Replacements in a nanobody directed at a MarR family regulator

The target is a MarR family transcriptional regulator from Alphaproteobacteria, possibly a single domain of the full protein.

Target sequence: MTPSEQTTRAWTSLLSVGQALLGDIEAELQTHGLPKLSWYDALFEIEKAGADGIRPYELKERLLLPQYGTSRLLDRIAKAGLVTREDVIGDGRGQIIRLTPKGIETRKEMWPIYAEMLIKSVQQKLSQPELDELVRLLGKLASTNKLRSSIP

Starting nanobody: QVQLVESGGGLVQAGGSLRLSCAASGATSRLNSVTWFRQAPGKEREFVAAVALRRGFTTYLPSVKGRFTISRDNAKNTVYLQMSSLKPEDTAVYYCGGSNDWFATEPEDIDYWGQGTQVTVSS

Here is the predicted structure of the unmutated complex.
């Protein structure tokens, strides 16, 4: 049994448009000397955790973008000075991750660029009813509540 | 393409100082970060220091923090590593690496490598 032509066309459209939009946004960030979107995703989730911080395990569950190496991503973010890792008193095994001032500033500098690209590439091309319908349709394809966004 | 050329290595007594230079040429508008690595005989390349060329962020290997300073001169397309209070364990071939990414601390993230310059610190 083979998928319908409409099924395959829907799939290839989702994939190609998604990859093209990510590429455009990351190219614009690179032009400004700013990190990739996977860094934005991590920084914002850590920011939302606030002063209590977040464990790497919790962070991995909250990321919008797929992460094959969350530990490696965190190592790079920490080496760039955007987060700290602190041992938990009494546990000895887990770390708590918090943003540094540079991490907060970097996340804040990335948002205007990211937001303008979303406006230009999505918001200006679809009416409000079309956006609502798109979100509804994508929700049917999601295996869980993965449409929940970490964007402000 | 970007070409990177290191210079300034040499022999120095413990406690001494050296300044390494990494001069970039070619398509330097694509170069967003520069990272110094070092490699002692029989060891893997070790991260030493990095600078984000557009924003000026720096980071250092903990064992060299306070002794080494990375800096940039964008007008000359050159990055410097000022090394002070040198110790025999700092002996290595020092490489500069350039990346199109905003910041890079791992060898696999480097897009352009220099040839290396020898630093030898005697007791």

Numbering runs sequentially along each chain rather than by an antibody scheme. The site on the target includes a largely nonpolar patch (Gly33, Leu34, Pro35, Trp39, Ala80, Leu82), bordered by the basic Lys36, Arg72, Arg76 and Lys79 and the acidic Asp75 and Glu109. The nanobody approaches it mainly through CDR2 and CDR3.

All structures here are predicted, and every effect comes from comparing modelled interfaces rather than from measurement. Each variant is built on the current lead, initially the starting nanobody, and compared with it. Replacements always refer to the binder.

1. D109W underperforms in silico. Asp109, in the binder's CDR3, forms a salt bridge with target Arg76, which a neutral, bulky indole cannot reproduce. The variant has no reliably predicted binding mode, so the lost charge pair is only a plausible cause.

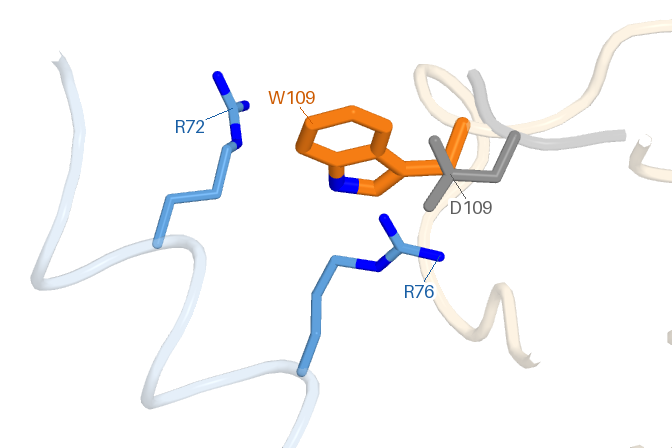
D109W near target Arg72 and Arg76, with the old side chain gray, the new one orange and target residues blue. In every panel, a dashed line is a polar contact in that particular model; only those that persist from model to model count as bonds in the text.

2. With N32D+N100A+D109N, predicted affinity decreases. The binder's Asn32 (CDR1) only grazes target Gln30, and its Asn100 (CDR3) hydrogen-bonds to Gln30 through the backbone, which alanine could in principle still do. Neutralizing the partner of target Arg76 is a likelier culprit, but the complex is uncertain and no replacement is isolated.

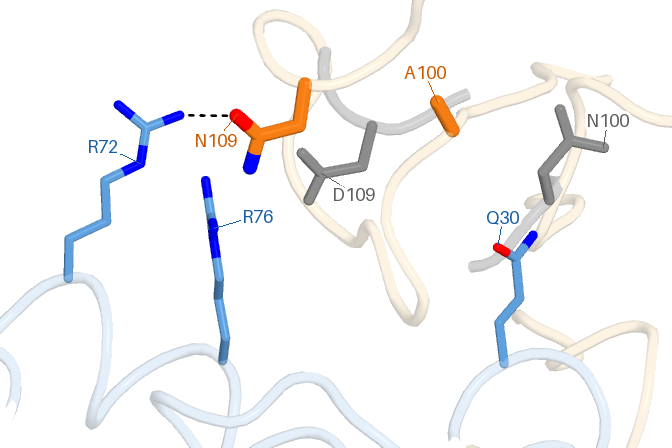
D109N and N100A with target Gln30, Arg72 and Arg76.

3. D101I+W102Y+E106R is predicted to be harmful. In CDR3, Asp101 pairs with target Lys36, Trp102 covers the nonpolar patch, and Glu106 pairs with target Lys79 while lying against Arg76. The variant, which cannot be placed confidently, gives up two acids and may suffer repulsion from the basic residues.

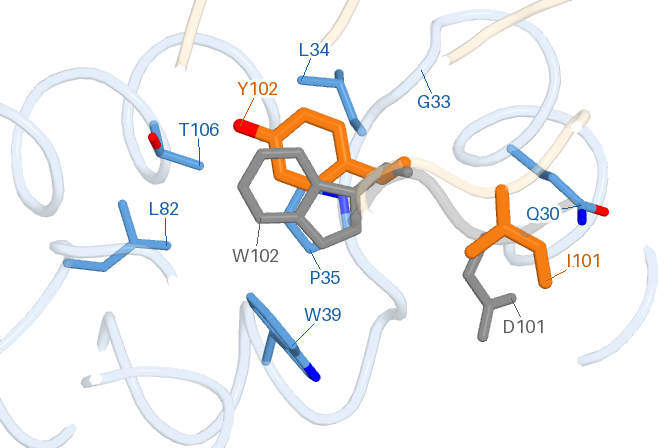
W102Y and D101I with target Gly33, Leu34, Pro35 and Trp39.

4. Predicted affinity decreases for R54Y+R55F+E106R. In CDR2, Arg54 rests on target Gly33, while Arg55 contacts target Leu34 and pairs with Glu109. Phenylalanine cannot keep that salt bridge, and the new CDR3 arginine would face like charges. Either could matter, but no dependable structure emerges.

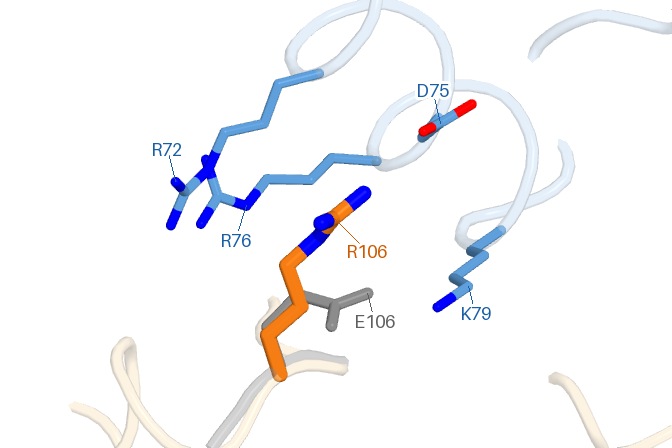
E106R, overlaid on the lead's pose, with target Arg72, Asp75, Arg76 and Lys79.

5. R55I+W102R+D109Q underperforms in silico. It removes the salt bridges to target Glu109 and Arg76 and brings a charge to the nonpolar patch, where burying it would be costly. With the binder's position unresolved, these liabilities cannot be separated.

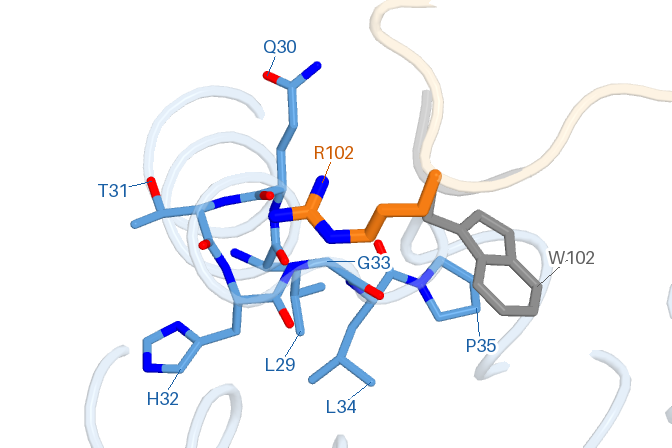
W102R, overlaid on the lead's pose, with target Gly33, Leu34 and Pro35.

6. The combination R54F+D101K+E108Q is predicted to be harmful. Besides changing the contact with target Gly33, it reverses the charge facing target Lys36 and neutralizes CDR3 Glu108, another partner of target Arg76. A poorer charge match is a reasonable inference, although the modelled complex is unreliable.

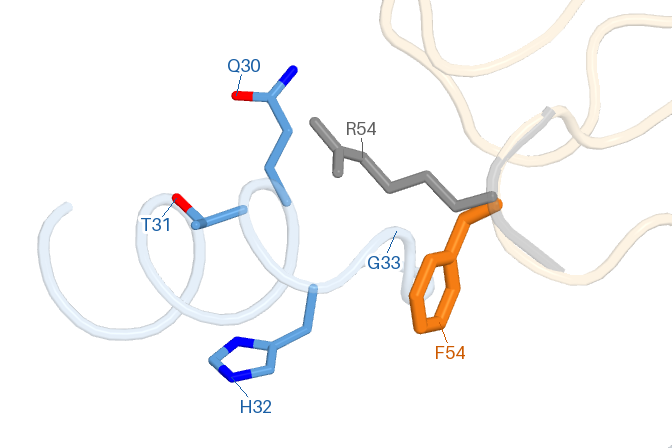
R54F, overlaid on the lead's pose, with target Gln30, Thr31, His32 and Gly33.

7. E106Y lowers predicted affinity. Tyrosine might lie against target Arg76 as the glutamate does, but it cannot form the salt bridge to Lys79. The prediction settles on no clear arrangement, suggesting that nothing here makes up for the loss.

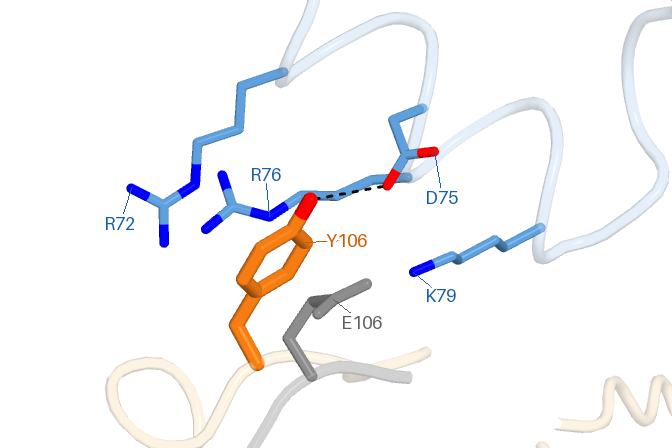
E106Y with target Arg72, Asp75, Arg76 and Lys79.

8. D101N+W102M+D109W underperforms in silico, without a trustworthy pose. Salt bridges to target Lys36 and Arg76 are forfeited, and a flexible chain replaces the ring on the nonpolar patch. Since D109W is unfavorable alone, this says little about the other two replacements.

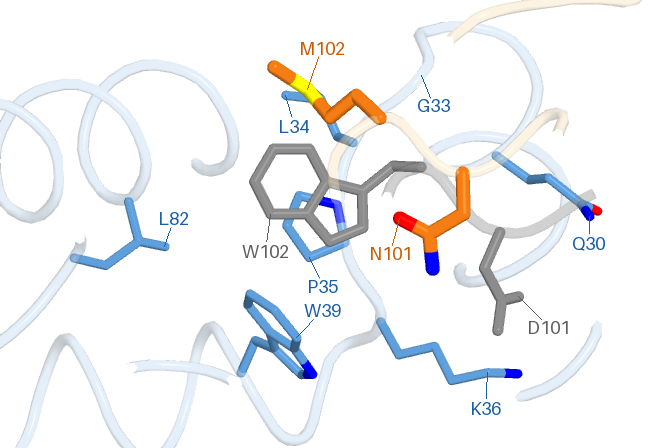
W102M and D101N with target Leu34, Pro35, Lys36 and Trp39.

9. W102Y outperforms the starting nanobody in silico and becomes the current lead. Tyrosine keeps the contacts with target Gly33, Leu34, Pro35 and Trp39 but gives up Ala80 and Leu82. Elsewhere, binder Arg30 gains a hydrogen bond to target Gln30, and binder Arg54 now meets target His32. The smaller ring may let the binder settle differently. The decrease in variant 3 therefore probably involves the accompanying replacements.

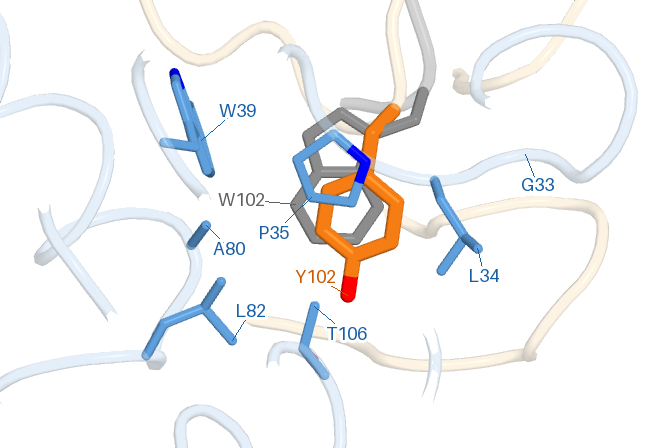
W102Y with target Gly33, Leu34, Pro35, Trp39, Ala80 and Leu82.

10. With F57Y+D101W+D109P, predicted affinity decreases sharply. Phe57, in CDR2, only skims target Lys102 and Thr106. The other replacements remove the acids paired with target Lys36 and Arg76, and proline may also distort CDR3. No confident structure is available to apportion the damage.

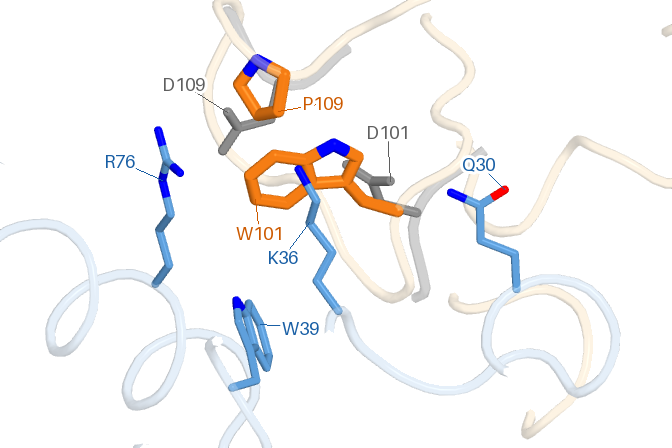
D101W and D109P with target Gln30, Lys36, Trp39 and Arg76.

11. E106H is predicted to be very harmful. A mostly neutral histidine cannot maintain the glutamate's salt bridge to target Lys79. The binder is no longer placed with confidence, so in this setting the imidazole apparently offers no adequate substitute.

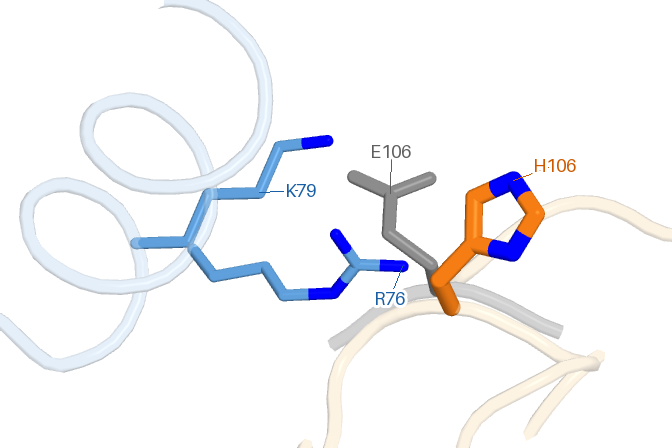
E106H with target Arg76 and Lys79.

12. R54Y+T105I+D109N underperforms by a wide margin in silico. Binder Arg54 lies against target His32 and Gly33, Thr105 (CDR3) against target Lys79, and Asp109 against target Arg76. Loss of the Arg76 salt bridge again accompanies a decrease, but the uncertain complex leaves all three replacements under suspicion.

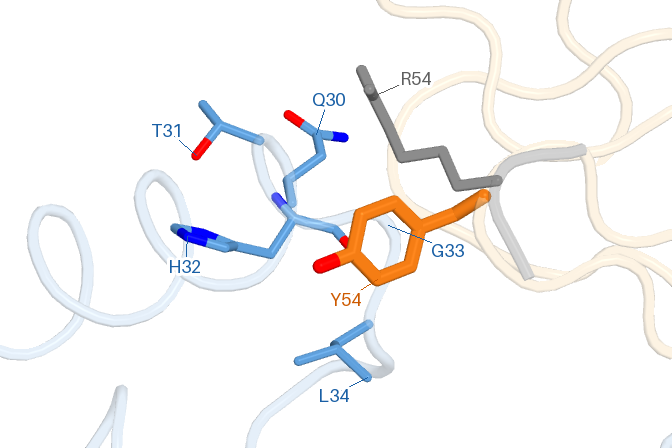
R54Y, overlaid on the lead's pose, with target His32, Gly33 and Leu34.

13. R55W brings a large decrease in predicted affinity. In the current lead, this arginine hydrogen-bonds to the backbone of target His32, contacts Leu34 and pairs with Glu109. Tryptophan offers nonpolar surface but no charge, and no convincing pose results. Together with variants 4 and 5, this suggests that hydrophobic contact cannot replace the guanidinium.

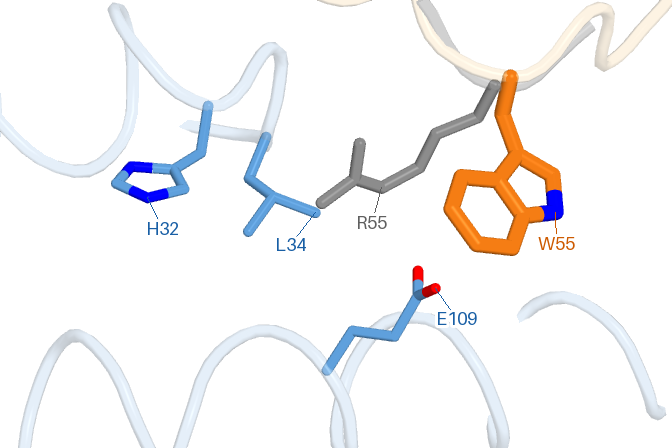
R55W, overlaid on the lead's pose, with target His32, Leu34 and Glu109.

14. Predicted affinity increases with F57W+D101N+E106H, and all three are carried forward. Binder Trp57 rests against target Lys102, which phenylalanine scarcely reached, while Asn101 only brushes target Lys36. Binder His106 trades the Lys79 salt bridge for a hydrogen bond to target Asp75 and contact with Asp75 and Arg76. Because E106H alone is strongly unfavorable, its effect seems to depend on its companions, and no single replacement can take the credit.

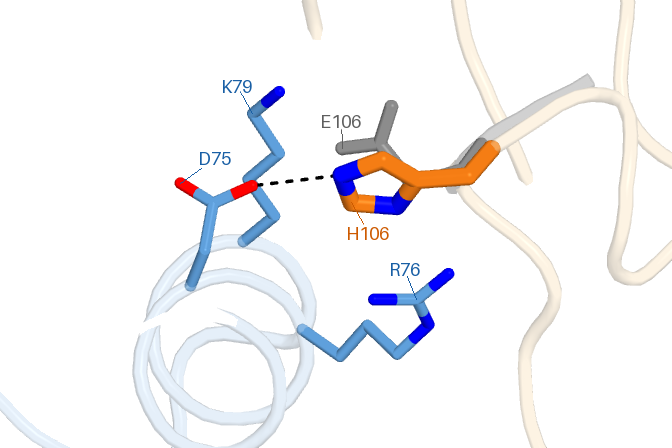
E106H with target Asp75, Arg76 and Lys79.

15. F103I is predicted to be very helpful and joins the current lead. This CDR3 position touches target Ala80 both before and after, so the contacts do not explain the gain. A compact, branched side chain may simply fit better there.

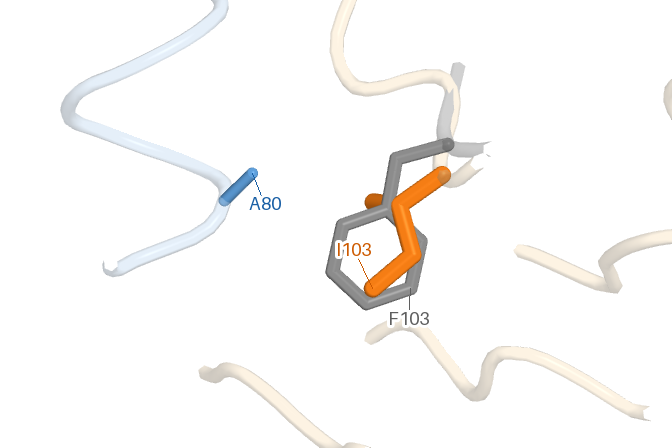
F103I with target Ala80.

16. T105D greatly underperforms in silico. The binder's threonine sits against target Lys79, so an acid might seem suitable, yet the variant yields no reliable complex. Perhaps the position needs close packing, or an added carboxylate is costly in an already acidic loop.

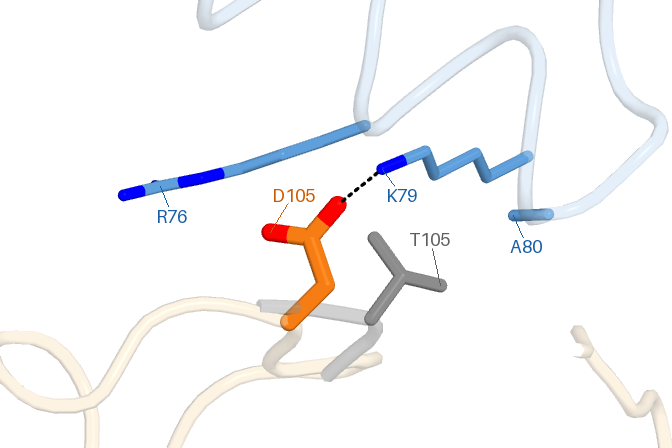
T105D with target Arg76, Lys79 and Ala80.

The best design overall is variant 15, carrying F57W+D101N+W102Y+F103I+E106H. It far outperforms the starting nanobody in silico, and its interface is confidently predicted.

Final nanobody: QVQLVESGGGLVQAGGSLRLSCAASGATSRLNSVTWFRQAPGKEREFVAAVALRRGWTTYLPSVKGRFTISRDNAKNTVYLQMSSLKPEDTAVYYCGGSNNYIATHPEDIDYWGQGTQVTVSS

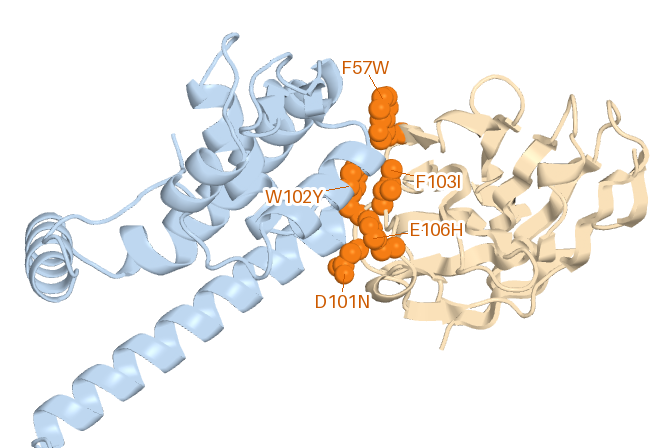
The final complex, with the target pale blue, the binder pale orange and side chains that differ from the start as orange spheres.

For this target, the predictions favor moderately sized side chains at the center of CDR3: Tyr102 on target Leu34, Pro35 and Trp39, Ile103 on target Ala80, and Thr105 on target Lys79. Around these they favor complementary charges, with binder Arg55 facing target Glu109, binder Asp109 facing target Arg76, and binder Glu108 reaching both Arg72 and Arg76. In the final model, binder Asn32, Arg55, Trp57 and Thr59 also hydrogen-bond to the target backbone. Trp57, Asn101 and His106 are supported only as a set, which indicates that the salt bridges to target Lys36 and Lys79 can be traded away in a suitable context. The predictions argue against hydrophobic residues at binder position 55, losing the acid at 109, adding one at 105, and replacing Glu106 with tyrosine or histidine on its own.